Biochemist: The target is a helix-turn-helix protein from Bacteroidota: MGEYLLDVSEDLVYPELGKQHRHLLLSIALRIKELRKNAGITQEDFYLHTNIHIARIETGKQNISVSTLQRICGYLGVSIQDFFLQLKE

The starting minibinder is: MSRRLSPSERRAIARKGMAVSRRYVREKLAELRASGPPPSDAEIREVWRRGRALGEAKRRKIEAILEAA

A model of the two together, with the target as the first chain:
Amino acid sequence: MGEYLLDVSEDLVYPELGKQHRHLLLSIALRIKELRKNAGITQEDFYLHTNIHIARIETGKQNISVSTLQRICGYLGVSIQDFFLQLKE
Amino acid sequence: MSRRLSPSERRAIARKGMAVSRRYVREKLAELRASGPPPSDAEIREVWRRGRALGEAKRRKIEAILEAA
Repeated sequence: MGEYLLDVSEDLVYPELGKQHRHLLLSIALRIKELRKNAGITQEDFYLHTNIHIARIETGKQNISVSTLQRICGYLGVSIQDFFLQLKE
Repeated sequence: MSRRLSPSERRAIARKGMAVSRRYVREKLAELRASGPPPSDAEIREVWRRGRALGEAKRRKIEAILEAA
């Protein structure tokens, strides 16, 4: 499976993938929020230190690239592998 | 009378403090991962709490030096 980001246009062709995509984005957003809160870092401070608009990502409404996710995980001190192991459905 | 720090100085100090915090956290979470299952949320929170305290101490030392100059 490639490292592609799914976008809204695939919802029109493959509705089942669109629903799974939205659920995955929400699960990822929730886990990112939990990790940031565990670190005690505000959304504003995270942006100031990383230039990542984490508040937008935490809505669960925005696609993120794998490399952006790796940057977030790395900044917070967790591996991307552990991130997905602890991801809730 | 001590001097006021500029905004750019405050940003640089904040980055140095966070670098100390993140180094501690990275090392401690890696130690926990090497010894068994991935760290729990409670362990992550405690490691970050300790890391933030070290970063704050670093910031305070730098602020004191610069404000006395």

Structural biologist: Every structure and binding outcome here comes from computation rather than experiment.

Biochemist: Does R22K/R33H/R52A make this a better binder?

Structural biologist: No, a far worse one is predicted, with no reliable pose. Binder R22 and R52 originally hydrogen-bond to the target backbone, at G74/Y75 and A39 respectively, while R33 only grazes the target. Shorter replacements may miss those backbone oxygens.

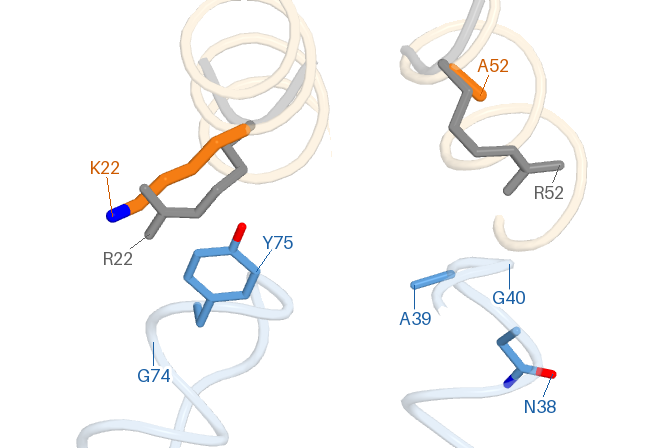
R22K/R52A overlaid on the earlier pose near target A39, G74 and Y75, with old side chains gray, new ones orange and target residues blue. In every panel, a dashed line is a polar contact in that particular model; some don't hold up in repeat predictions, and the text doesn't count them.

Biochemist: What consequence does D41E/R45Y/R52G have for binding?

Structural biologist: Predicted binding weakens, and the pose changes. Binder position 41 loses its salt bridge to target R31, position 45 trades target N38 for S67 and Q70, and the glycine hardly makes contact. Removing both arginines' hydrogen bonds may unseat the binder's second helix.

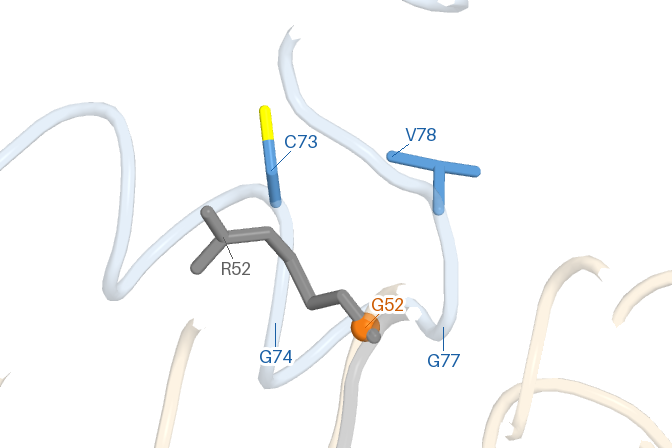
R52G near target C73, G74 and G77, with the old binder overlaid on the new pose.

Biochemist: What's the likely effect of P39T/D41E/R59E?

Structural biologist: A predicted gain, making this the running best. Binder E41 keeps the salt bridge to target R31, T39 loses proline's backbone hydrogen bond to target Q86, and position 59 has no steady contact either way. The pose shifts: binder R11 and R15 meet target L48, and binder M18 meets target D45, while binder P38 leaves target D82 and binder R52 loses its backbone bond. Glutamate's extra reach may permit this, but no mutation is isolated.

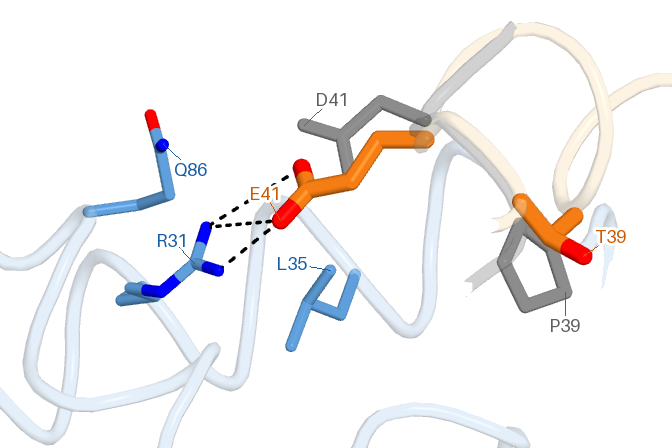
D41E/P39T near target R31 and Q86, with the old binder overlaid on the new pose.

Biochemist: With A14L/R45H added, would you call it stronger or weaker?

Structural biologist: Much weaker in the prediction, with no dependable placement. Binder A14 skims target D45 and L48, where leucine might crowd, and histidine may fit target N38 less well than binder R45 does.

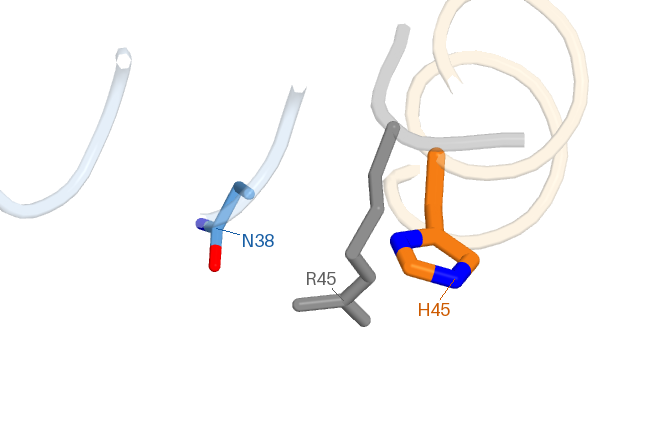
R45H beside target N38, overlaid on the earlier pose.

Biochemist: What's the effect of R15Q/R52K?

Structural biologist: Negative, strongly so by prediction. Binder R15 rests against target L48, and binder R52 against target G40. No clear pose survives, perhaps because neither replacement offers arginine's broad, flat tip.

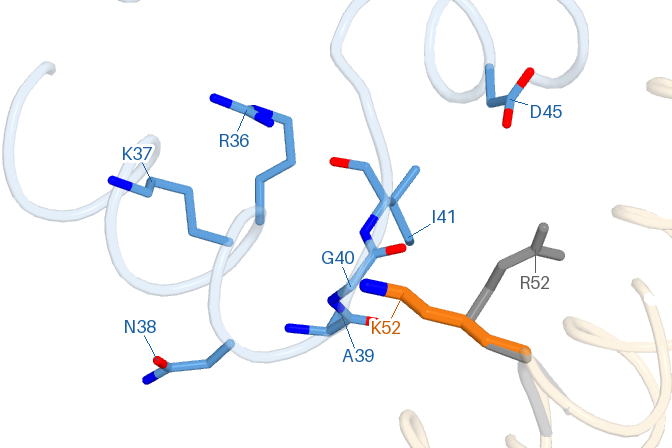
R52K near target A39, G40 and I41, overlaid on the earlier pose.

Biochemist: Does R22K/L29R/E41D improve the binder?

Structural biologist: No, it is predicted to be far worse, its placement uncertain. Lysine may not reproduce binder R22's bonds to the target's G74/Y75 backbone, and position 29 brings charge where leucine lies against target G77. Aspartate already bridges to target R31 in the starting design, so it is a less obvious suspect.

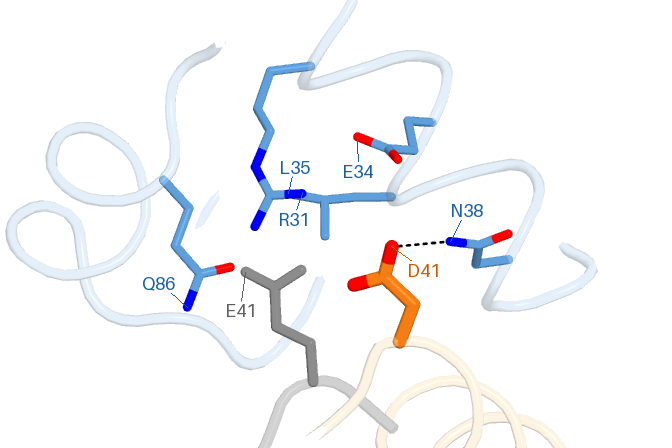
E41D near target R31, E34 and L35.

Biochemist: What does A19K/R33N/R45H do to binding?

Structural biologist: Modelled binding becomes much weaker, without a convincing pose. Lysine adds bulk where binder A19 brushes target H49, asparagine may fall short of binder R33's hydrogen bond to the target's G77 backbone, and histidine again replaces the arginine against target N38.

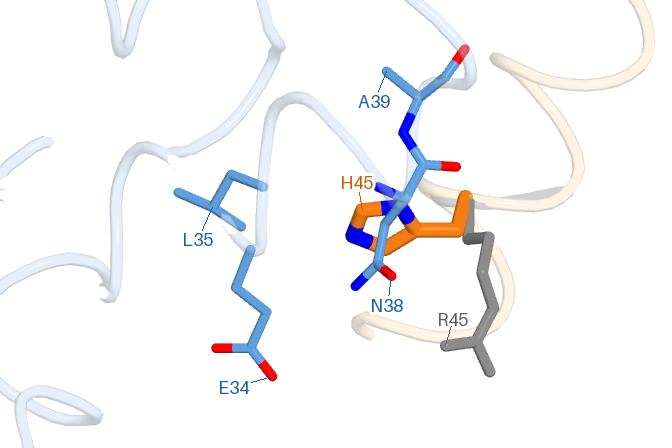
R45H near target L35 and N38, overlaid on the earlier pose.

Biochemist: What's the likely effect of R45S/R52T?

Structural biologist: A large predicted loss, leaving the pose unresolved. The binder's two arginines lie against target N38 and G40. Shortening both may leave the end of that target helix poorly covered.

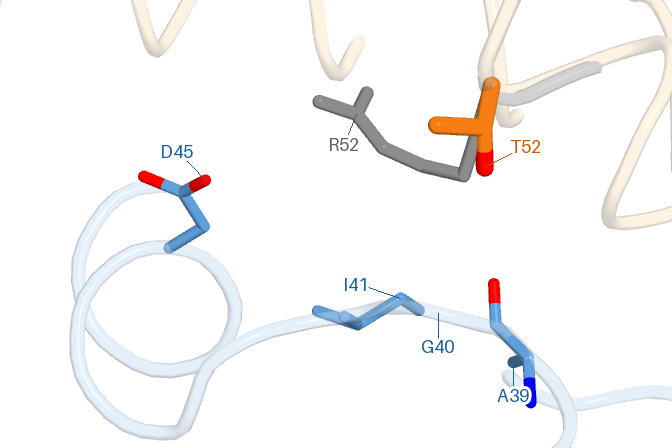
R52T near target G40, I41 and D45, overlaid on the earlier pose.

Biochemist: Would R11T/R33Q/W48Y give a stronger or weaker binder?

Structural biologist: Far weaker, as computed, with no trustworthy pose. Binder W48 nestles among target A39, I41, Y75 and L76 and hydrogen-bonds to L76's backbone. Tyrosine probably cannot match both roles, though the replaced arginines' contacts with target L48 and G77 may also matter.

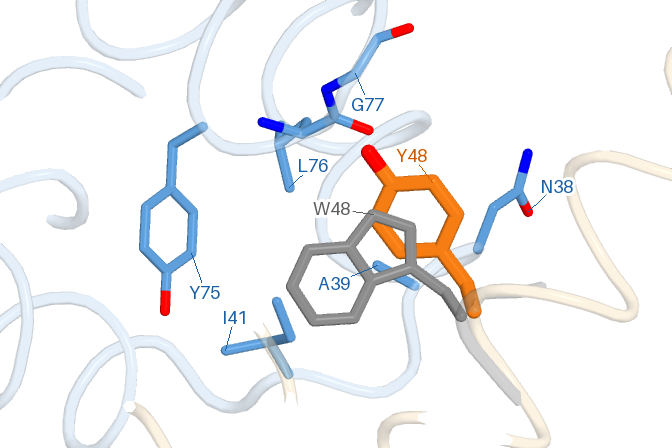
W48Y near target I41, Y75 and L76, overlaid on the earlier pose.

Biochemist: What's the effect of A14V/A19P/E41F?

Structural biologist: Negative, with a steep predicted drop and no settled pose. Phenylalanine cannot form binder E41's salt bridge to target R31. Both alanines touch the target only lightly, but valine and especially proline could destabilize the binder's first helix.

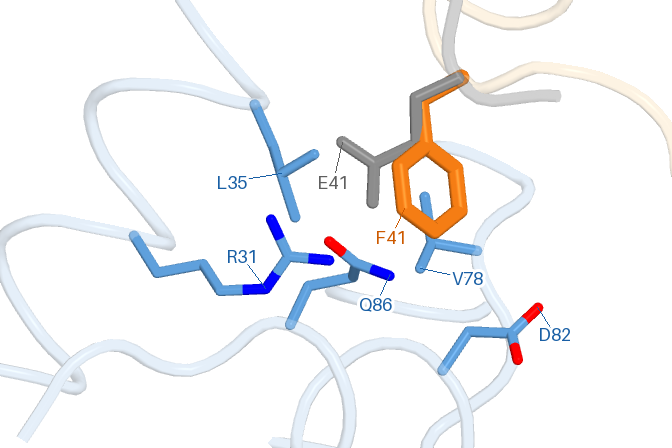
E41F near target R31 and L35, overlaid on the earlier pose.

Biochemist: Does A19N/R45A make a better binder?

Structural biologist: Yes, by prediction, and it becomes the running best. Binder N19 turns a glancing contact with target H49 into a hydrogen bond, while binder A45 still meets target N38. Binder R49 gains a bond to that residue's backbone, and binder R52 gains packing against target I41 and a salt bridge to target D45, although binder L29 loosens from target G77. Alanine may give neighboring arginines room, but either mutation could drive the gain.

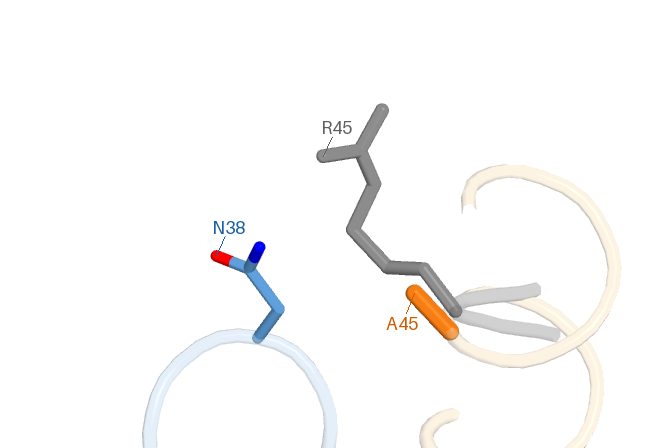
R45A beside target N38.

Biochemist: What consequence does adding N19T/R52W have?

Structural biologist: Expected binding falls sharply, and no firm pose emerges. Threonine may not reach target H49 as asparagine does, and tryptophan lacks the charge that pairs binder R52 with target D45.

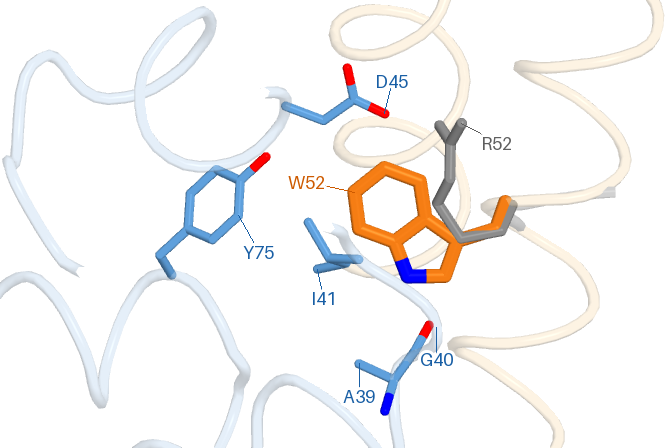
R52W near target I41 and D45, overlaid on the earlier pose.

Biochemist: What's likely to happen with M18V/R22F/W48M?

Structural biologist: A large predicted loss, with no credible placement. All three original binder residues press against target Y75. Valine probably lacks methionine's reach across target I41, D45 and H49, and the other replacements cannot donate side-chain hydrogen bonds to the target's Y75/L76 backbone.

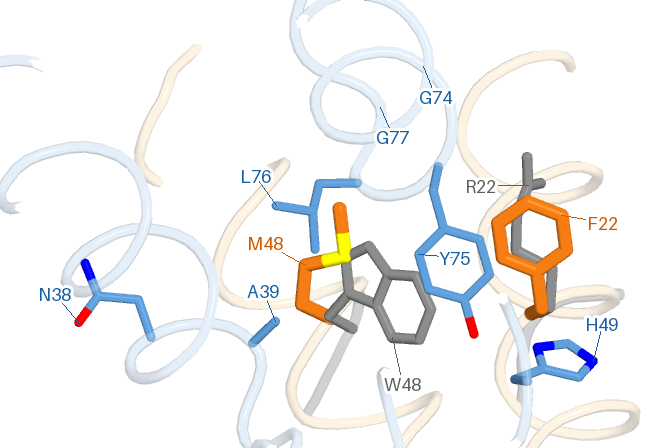
W48M/R22F near target H49, Y75 and L76, overlaid on the earlier pose.

Biochemist: Would you call R15A/W48Y stronger or weaker?

Structural biologist: Much weaker, as modelled, and the pose is uncertain. Alanine removes the side chain through which binder R15 now bonds to the target's L48 backbone. Tyrosine may again underfill the tryptophan's hydrophobic site, but the effects cannot be separated.

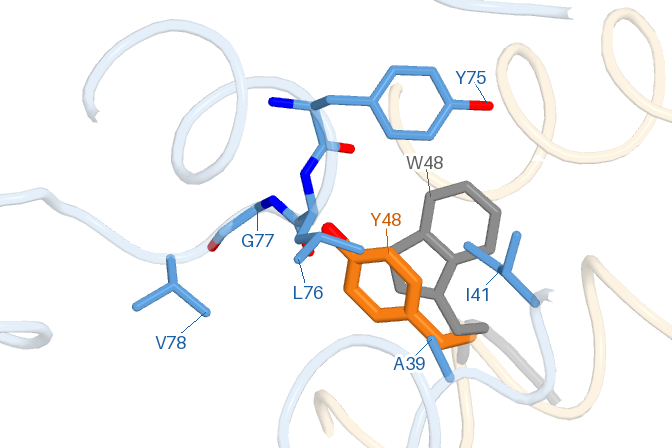
W48Y near target A39, I41 and L76, overlaid on the earlier pose.

Biochemist: And the effect of M18A/R22H?

Structural biologist: Negative, by a wide predicted margin, with no dependable pose. Binder M18 and R22 both cover target H49 and Y75. Alanine offers little packing surface, and histidine is probably too short to keep the bond to Y75's backbone.

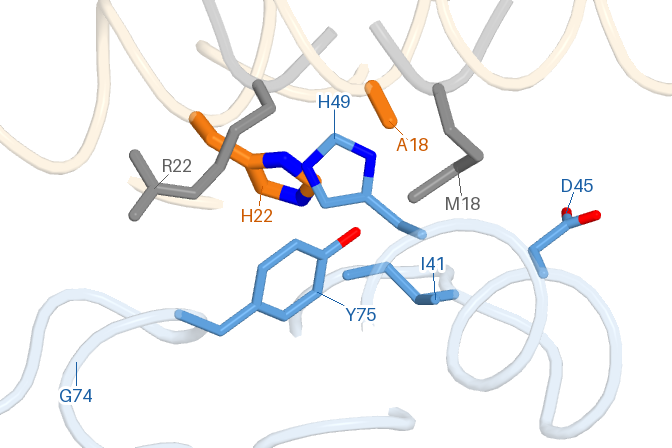
R22H/M18A near target I41, H49 and Y75.

Biochemist: Does N19R/L29F make the binder better?

Structural biologist: No, far worse is the prediction, without a clear placement. Arginine may be too long for binder N19's bond to target H49. Binder L29 only skims target G77, so lost contact explains little there, though phenylalanine could crowd the loop.

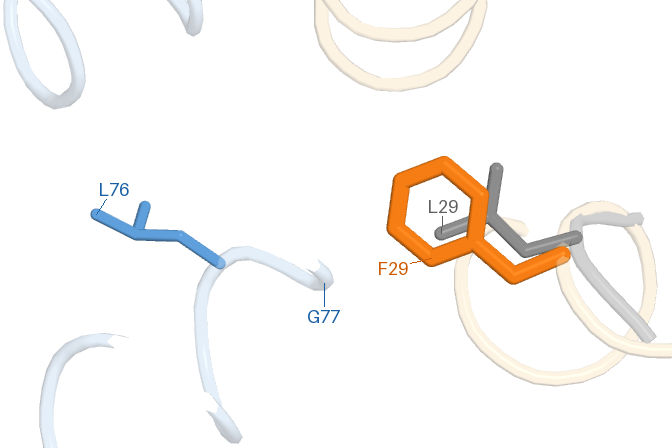
L29F near target L76 and G77, overlaid on the earlier pose.

Biochemist: Which design is best overall?

Structural biologist: The one carrying P39T/D41E/R59E and A19N/R45A. It has a confidently modelled interface and is predicted to bind far better than the start: MSRRLSPSERRAIARKGMNVSRRYVREKLAELRASGPPTSEAEIAEVWRRGRALGEAKERKIEAILEAA

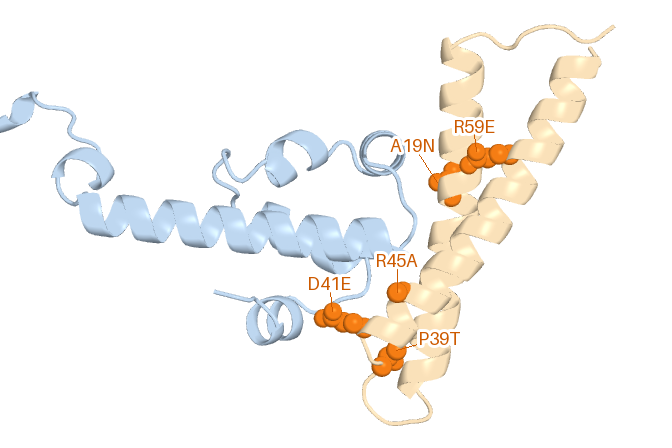
The final complex, with the target pale blue, the binder pale orange and side chains differing from the start as orange spheres.

Biochemist: What does this target want from a binder?

Structural biologist: The predictions favor hydrophobic packing around target I41 and Y75, supplied by binder M18 and W48, with binder W48, R15, R22, R33 and R49 donating hydrogen bonds to the target backbone. Around that, they favor glutamate at binder position 41 for target R31, arginine at 52 for target D45, and a compact amide at 19 for target H49. Alanine suffices at 45.

They disfavor shrinking the hydrophobic core, removing either salt bridge, replacing binder R22 or R52 even with lysine, and putting proline or long cationic side chains at 19. Because the mutations come in groups, each single-position preference remains an inference.